The surface this binder covers on its target, a Roadblock/LAMTOR2 domain-containing protein from a Candidatus Helarchaeota archaeon, centres on a helix and a neighbouring strand. The helix offers isoleucines and an arginine, while the strand offers aromatic side chains and a backbone edge available for hydrogen bonding.

Target sequence: MQDSVVQGRLGVIVEDICLNANVTLIGWALFDAEGLPLYSKFKTDEEEFGAMAANILGIYKRIQALTGSCYYFPKRNIFLHRIKIGTQYFVLTIAIEKNIRNHGLVAMQILKYEKRILEILSVKVS

The starting design, a 78-residue minibinder: MVRVELPLGPSLVRINIELPEEDEEELERQLSKVLSSEYPSDEARFDAVLDVIEGFDVENATLEIAVDGKEFGTWDDD

The two are predicted to dock like this:
């Protein structure tokens, strides 16, 4: 499967997550374990989010049951969700405009789409 | 579920931990001991919190970081 097709399918899922949670998407990316972007729709701050993704994955490796986290900034919330395929780790990162009422719905939507996200990424990794 | 909150530099960190009900009281007890102890830094205390959690059979966990504040969102509690 071409990378542009994988990125397009993930983008639709991320947009659906945000639509269903009634939040405004700022950007998203998929980072590898080193914090390098495989796919990115961030226009700014990508390296900073990559560093956050790599750092948080270090914590996820200590506590295997820890799969998701959220940073609450003054103007935005950043969700980081661990994706594990075999021995490989990735971090799906979703940034939304600040929404203290609906942010928990984003986490729920990520979990609802998790199997589909894994299926898309398993084709790429295989 | 057990919830622990602690400062980490300018941020407030919250960890939400799901584990067997029979283990909740002991986890809370050990976390309270860490939180009330003196450490050289916030990072050292956070590391000790992680060490405690690693000793339990955790079923699920989430991490929240409130940067430069104390505002957390609702994490599937309401």
């Amino acid at each position: 499967m071409q990378d542009s097709v994988v990125q397009g399918r993930l983008g639709v899922i991320v947009e659906d997550i945000c639509l269903n949670a009634n939040v405004t998407l700022i950007g998203w990316a998929l980072f590898d374990a080193e914090g390098l972007p495989l796919y990115s729709k961030f226009k700014t701050d990508e390296e900073e989010f990559g560093a956050m993704a790599a750092n948080i994955l270090g914590i996820y490796k200590r506590i295997q049951a820890l799969t998701g986290s959220c940073y609450y900034f003054p103007k935005r919330n950043i969700f980081l969700h661990r994706i594990k395929i075999g021995t490989q780790y990735f971090v799906l990162t979703i940034a939304i405009e600040k929404n203290i009422r609906n942010h928990g719905l984003v986490a729920m939507q990520i979990l609802k789409y998790e199997k589909r996200i894994l299926e898309i990424l398993s084709v790429k990794v295989s | 579920m057990v919830r622990v909150e602690l400062p980490l530099g300018p941020s407030l960190v919250r960890i939400n931990i799901e584990l067997p009900e029979e283990d909740e009281e002991e986890l809370e007890r050990q976390l309270s001991k860490v939180l009330s102890s003196e450490y050289p830094s916030d990072e050292a205390r956070f590391d000790a919190v992680l060490d405690v959690i690693e000793g339990f059979d955790v079923e699920n966990a989430t991490l929240e970081i409130a940067v430069d504040g104390k505002e957390f969102g609702t994490w599937d509690d309401d």

The binder's second helix lies against target residues I59, R62 and I63. Its third strand pairs with the target strand from G68 to Y72, and the loop that follows reaches target F79, H103 and A107. Every structure and effect on binding here is a model's prediction, presumably a reasonable guess, and none is measured. Each candidate is made from the best design so far, and its mutations are carried forward only if it improves on that design.

## Candidate 1: L50Y+D51N

In the binder's second helix, L50 rests against target I59 and R62, and D51 forms a salt bridge with that arginine. The predicted affinity conferred by L50Y+D51N trails far behind that of the starting design. The model cannot place this binder reliably, so there are no new contacts to read. Crowding by tyrosine, the lost charge, or both could be responsible.

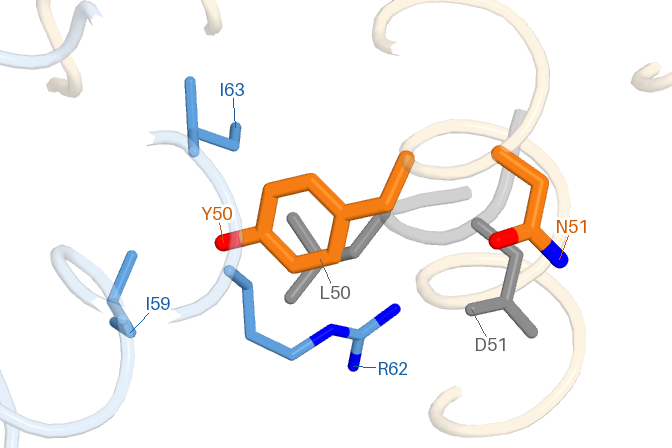
L50Y+D51N beside target I59, R62 and I63, with old side chains in gray, new ones in orange and target residues in blue. Throughout, dashed lines are the polar contacts of just the one model drawn; the description keeps to bonds found in a majority of the models.

## Candidate 2: V58L+V67F

Binder loop residue V58 touches target A65, while V67, in the third strand, meets target F73 and shares a backbone hydrogen bond with Y72. For the modelled complex, V58L+V67F is a strongly affinity-reducing change. No dependable binding arrangement emerges. Both side chains grow, so at least one may exceed the space available.

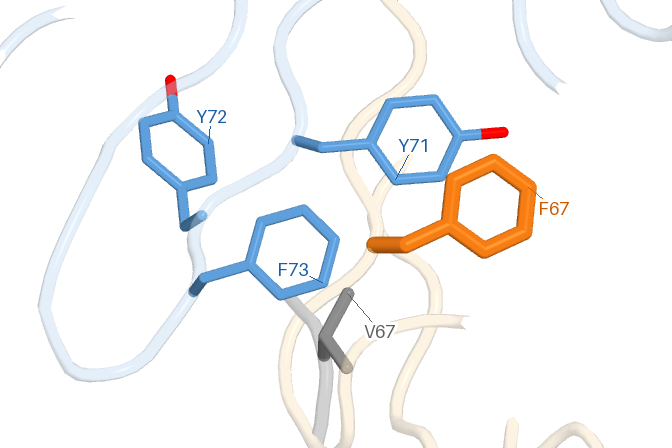
V67F, laid onto the earlier design's pose, beside target Y71, Y72 and F73.

## Candidate 3: E54W

E54, in the binder's second helix, lies along target R62 and forms a salt bridge with it. The E54W variant should bind less tightly than the starting design, according to the prediction. Tryptophan touches target R62 and Q64, and binder D47 gains a backbone hydrogen bond to R62, but these apparently cannot replace the charge pair.

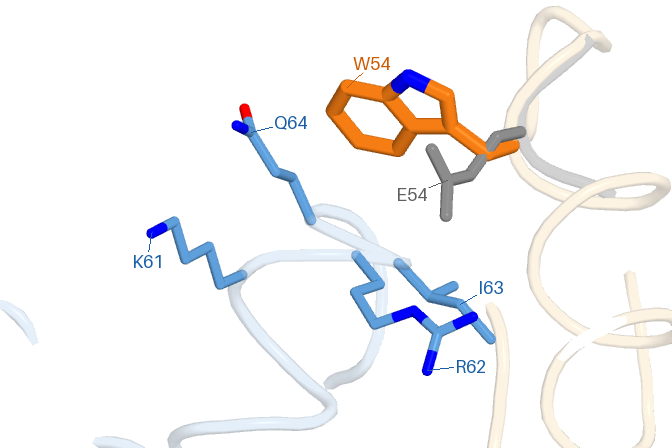
E54W with target K61, R62, I63 and Q64.

## Candidate 4: E26D+T74D

E26, in the binder's first helix, has no lasting contact with the target, whereas loop residue T74 makes a backbone hydrogen bond to target H103. The computed affinity with E26D+T74D roughly equals that of the starting design. Neither aspartate engages the target consistently, which suggests that this bond contributes little here.

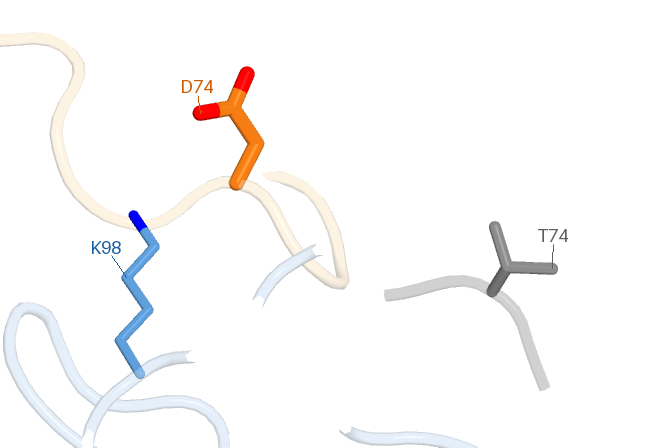
T74D near target K98, with the old binder laid onto the new pose.

## Candidate 5: D47N+V58A

Binder helix residue D47 forms another salt bridge with target R62, and V58 leans on target A65. D47N+V58A is predicted to be about affinity-neutral. Asparagine still hydrogen bonds to R62, while alanine only grazes A65. The charge at 47 may be dispensable because binder D51 and E54 remain.

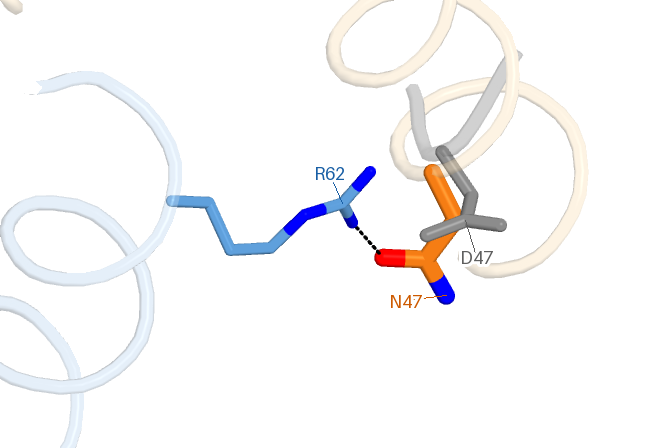
D47N beside target R62.

## Candidate 6: D47L+L50Y

These helix mutations replace binder D47, which pairs with target R62, and L50, which contacts target I59 and R62. The D47L+L50Y variant is expected to bind far less tightly than the starting design. Its placement on the target is uncertain. L50Y also appears in candidate 1, making the bulky tyrosine a suspect, although it is never tested alone.

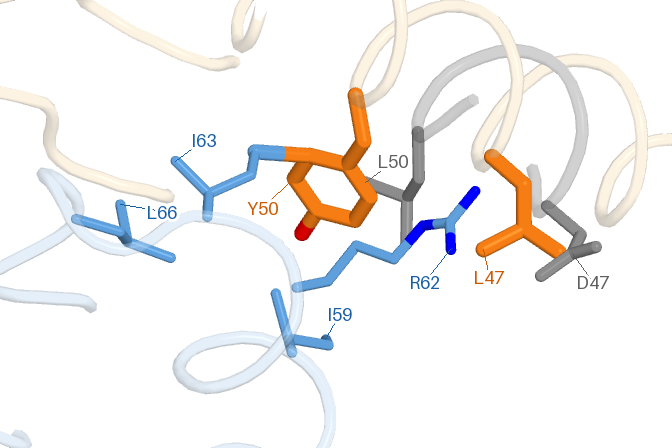
D47L+L50Y with target I59, R62, I63 and L66.

## Candidate 7: L63M+K70E

Binder strand residue L63 sits against target I56, L66 and S69, with backbone bonds to G68 and C70. K70, in the binder's loop, has no steady partner. The predicted affinity conferred by L63M+K70E exceeds that of the starting design, making this the best design so far.

Methionine keeps the backbone bonds and trades target S69 for I59. E70 settles against target Y72, F73 and P74 and forms a salt bridge with K98. Better hydrophobic packing and a complementary charge could both help, though their shares cannot be separated.

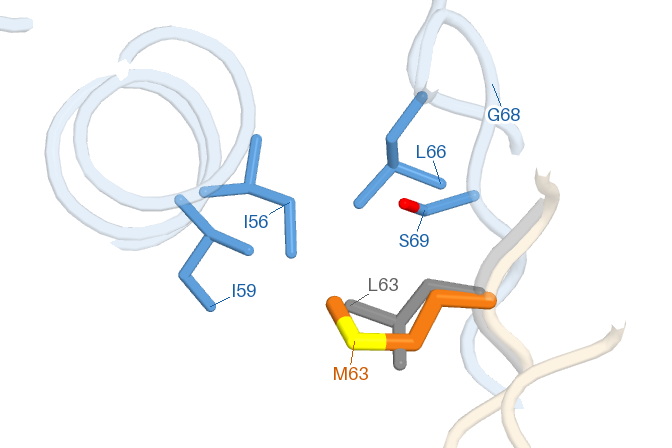
L63M among target I56, I59, L66, G68 and S69.

## Candidate 8: E70R+D77T

Binder E70 now contacts target Y72, F73, P74 and K98, while D77, near the binder's end, has no regular contact. In the model, E70R+D77T is an affinity-reducing change. Arginine retains only P74, and binder G73 loses a backbone hydrogen bond to target Y72. A positive charge near K98 is the likely problem.

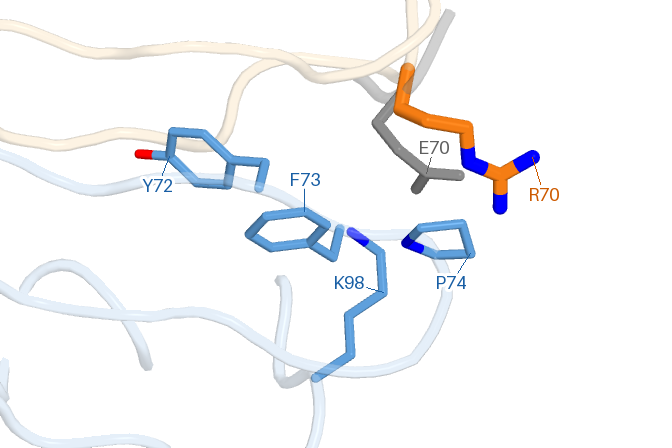
E70R with target Y72, F73, P74 and K98.

## Candidate 9: F46S+E71S

F46, in the binder's second helix, covers target I59, and loop residue E71 brushes target Y72. The F46S+E71S variant is predicted to bind less tightly than the best design so far. S71 still brushes Y72, but S46 lets go of I59. Losing that hydrophobic contact probably outweighs new hydrogen bonds from binder N60 and A61 to target T67.

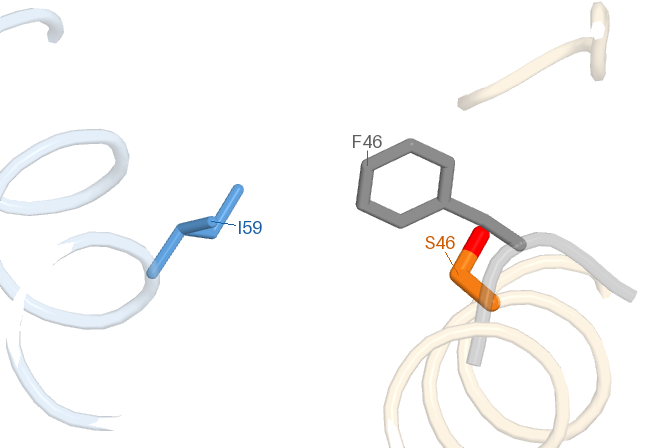
F46S beside target I59.

## Candidate 10: T62M+E70M

Binder strand residue T62 skims target L66 and G68, and E70 holds its salt bridge with target K98. The modelled affinity with T62M+E70M about equals that of the best design so far. M62 lies against target G68, S69 and C70, while M70 keeps Y72, F73 and P74 without the bridge. Packing may supply much of position 70's value, or other gains, including a backbone bond from binder T74 to target I100, may mask a loss.

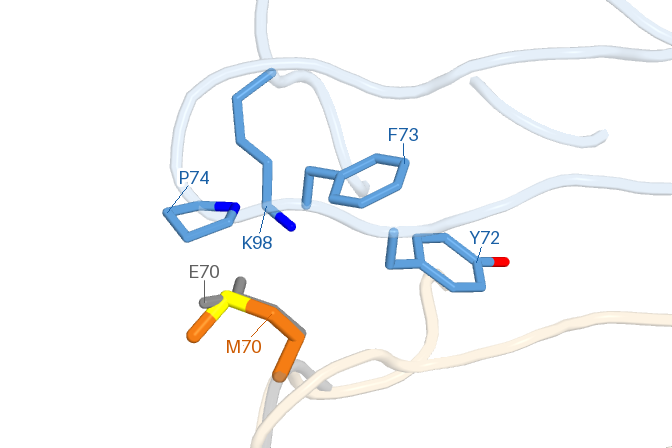
E70M with target Y72, F73, P74 and K98.

## Candidate 11: A61K

A61, early in the binder's third strand, touches target L66 and makes a backbone bond with A65. For the computed complex, A61K is an affinity-reducing change. Lysine adds contact with target I63 and hydrogen bonds to Q64 and T67. However, binder F46 and L50 lose target I59, and binder I53 loses target I63. The long side chain seems to gain its contacts at the helix's expense.

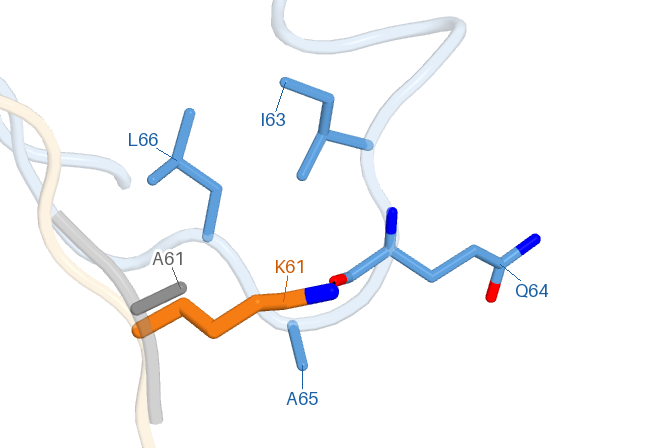
A61K with target I63, Q64, A65 and L66.

## Candidate 12: S37G+A61V

Binder A61, next to target A65 and L66, changes along with S37, a loop residue with no stable target contact. The S37G+A61V variant is expected to bind more tightly than the best design so far, and both mutations are carried forward.

Valine nestles against target I63, A65 and L66, with backbone bonds to A65 and T67. Binder N60 also bonds to T67, although some packing is lost elsewhere, including binder L50 on target I59. G37 remains unengaged, so the likelier contributor is valine, a compact hydrophobic residue well suited to strands.

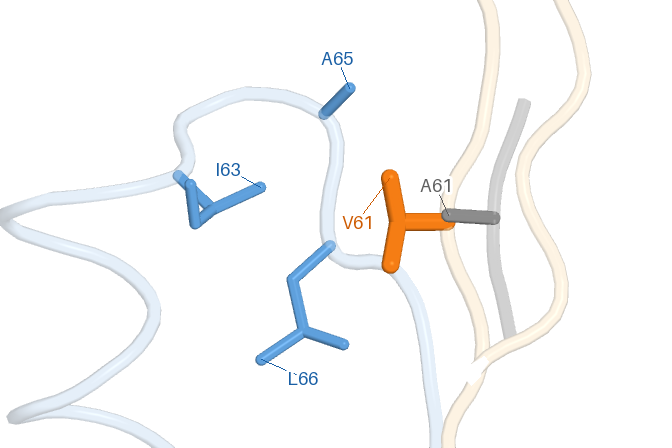
A61V with target I63, A65 and L66.

## Candidate 13: E70D+D78E

Binder E70 spans target Y72, F73, P74 and K98, while the terminal D78 has no lasting partner. The predicted affinity conferred by E70D+D78E falls far below that of the best design so far. Aspartate keeps the salt bridge and Y72 but loses F73 and P74. Charge alone appears insufficient when the side chain is one carbon shorter.

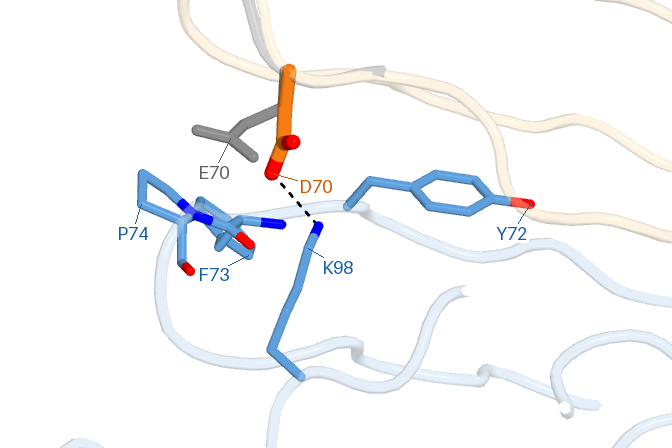
E70D with target Y72, F73, P74 and K98.

## Candidate 14: E70F+G73N

The same binder glutamate changes with loop residue G73, which makes a backbone hydrogen bond to target Y72. E70F+G73N is modelled as a strongly affinity-reducing change. F70 touches only target Y72 and K98, and N73 loses the bond and merely grazes target I100 and H103. Binder T74 and W75 also lose target I100 and A107, respectively. A rigid ring, the loss of glycine's flexibility, or both may distort the loop.

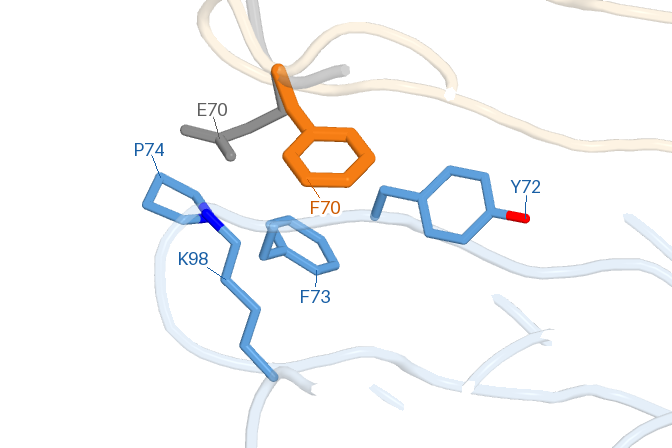
E70F with target Y72, F73, P74 and K98.

## Candidate 15: V67I

Binder V67 rests on target F73 and pairs its backbone with Y72. By the model's estimate, the V67I variant should bind less tightly than the best design so far. Isoleucine keeps both interactions, so the contacts do not explain the decline.

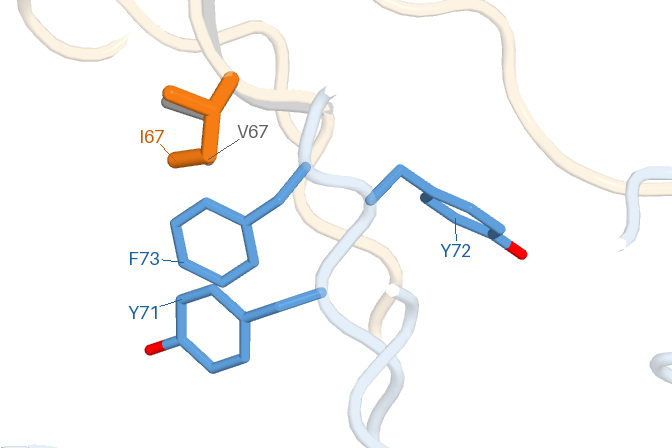
V67I with target Y71, Y72 and F73.

## Candidate 16: V67A+E71M

Here binder V67 shrinks beside target F73, and E71, in light contact with target Y72, loses its charge. The computed affinity with V67A+E71M trails that of the best design so far. Both positions keep their partners, though binder T74 loses its backbone bond to target I100. Since phenylalanine and isoleucine variants also fall behind, valine may be the closest fit at 67.

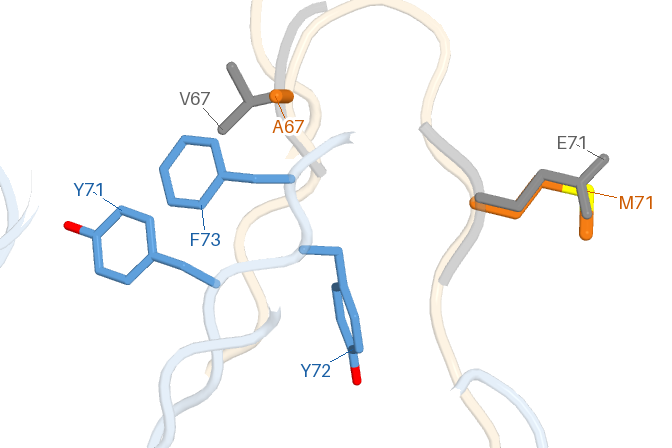
V67A+E71M with target Y71, Y72 and F73.

## Candidate 17: D76F

D76, in the binder's terminal loop, makes no consistent contact with the target. For the predicted complex, D76F is an affinity-enhancing change, and it is kept. Phenylalanine lightly touches target C70 and Y72. Binder T74 exchanges its bond to target I100 for one to H103, while binder W75 loses contact with H103. The ring may add hydrophobic cover or help settle the loop, but such faint contacts leave the cause uncertain.

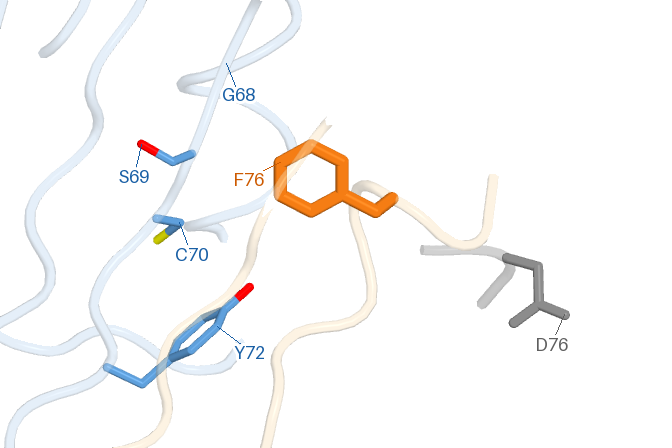
D76F near target G68, S69, C70 and Y72, with the old binder laid onto the new pose.

## Candidate 18: E54A+F72P

Binder E54 lies against target R62 and I63 and pairs with the arginine's charge, while binder loop residue F72 rests on target Y72. The E54A+F72P variant is expected to bind less tightly than the best design so far. Both replacements hardly reach those partners. The lost salt bridge and aromatic contact probably outweigh the packing regained by binder L50 and I53.

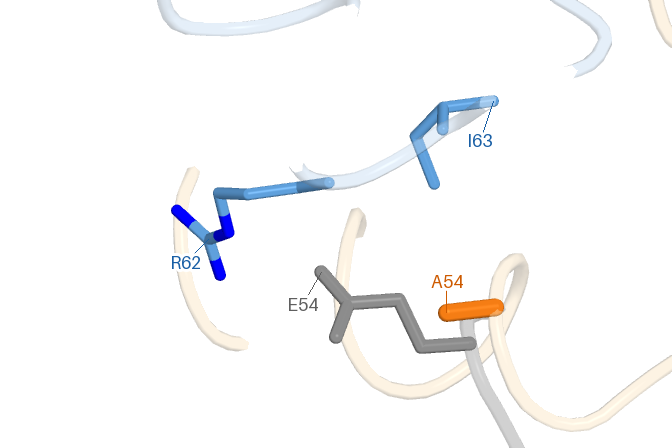
E54A with target R62 and I63.

## Candidate 19: E71D+F76K

Binder loop residues E71 and F76 both skim target Y72, and F76 also brushes C70. The predicted affinity conferred by E71D+F76K trails that of the best design so far. D71 keeps its faint contact, while K76 finds no steady partner. Together with candidate 17, this suggests that position 76 prefers a hydrophobic ring to either charge.

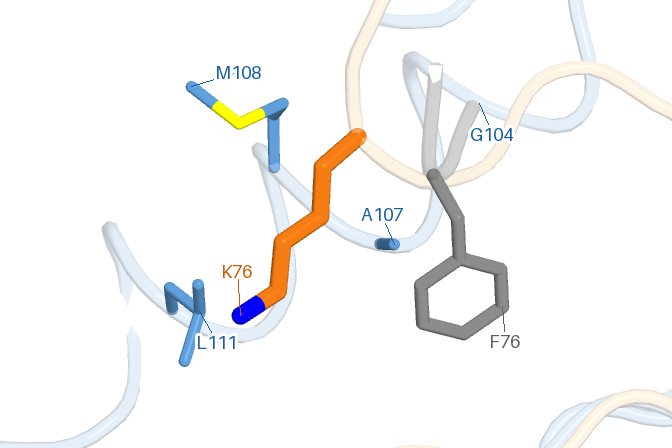
F76K near target G104, A107, M108 and L111, with the old binder laid onto the new pose.

## What this target wants from a binder

The best design overall is candidate 17, which carries S37G+A61V+L63M+K70E+D76F. It is predicted to bind far better than the starting design, and its interface is modelled with confidence.

Final sequence: MVRVELPLGPSLVRINIELPEEDEEELERQLSKVLSGEYPSDEARFDAVLDVIEGFDVENVTMEIAVDGEEFGTWFDD

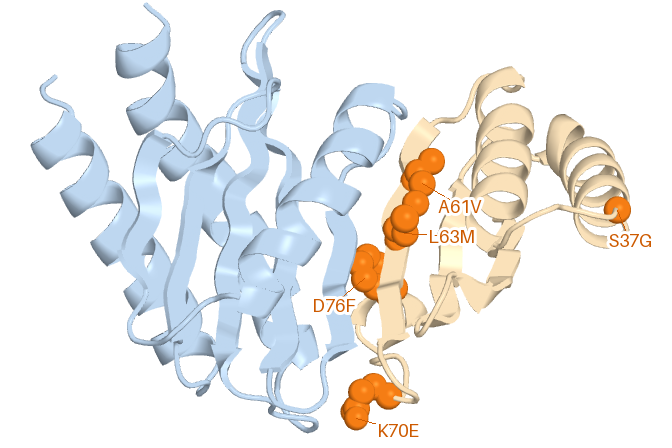
The final complex, with the target in pale blue, the binder in pale orange and side chains that differ from the start as orange spheres.

The predictions favor a binder strand whose backbone pairs with the target through positions 61, 63, 65 and 67. Its preferred side chains are hydrophobic and carefully sized: valine at 61, methionine at 63 reaching target I59, and valine at 67 against target F73. On the binder helix, they favor hydrophobic F46 and L50, with acidic residues around target R62. E54 looks worth keeping, while position 47 seems to tolerate a neutral hydrogen bonding partner.

In the binder's terminal loop, the predictions favor a long, flexible side chain without positive charge at 70, where glutamate reaches target F73 and P74 and also pairs with K98. The best design keeps G73, with aromatic residues at binder positions 72, 75 and 76. The predictions argue against extra bulk at 50, 54 or 67, lysine at 61 or 76, and a short or rigid residue at 70, although many of these warnings come from paired mutations.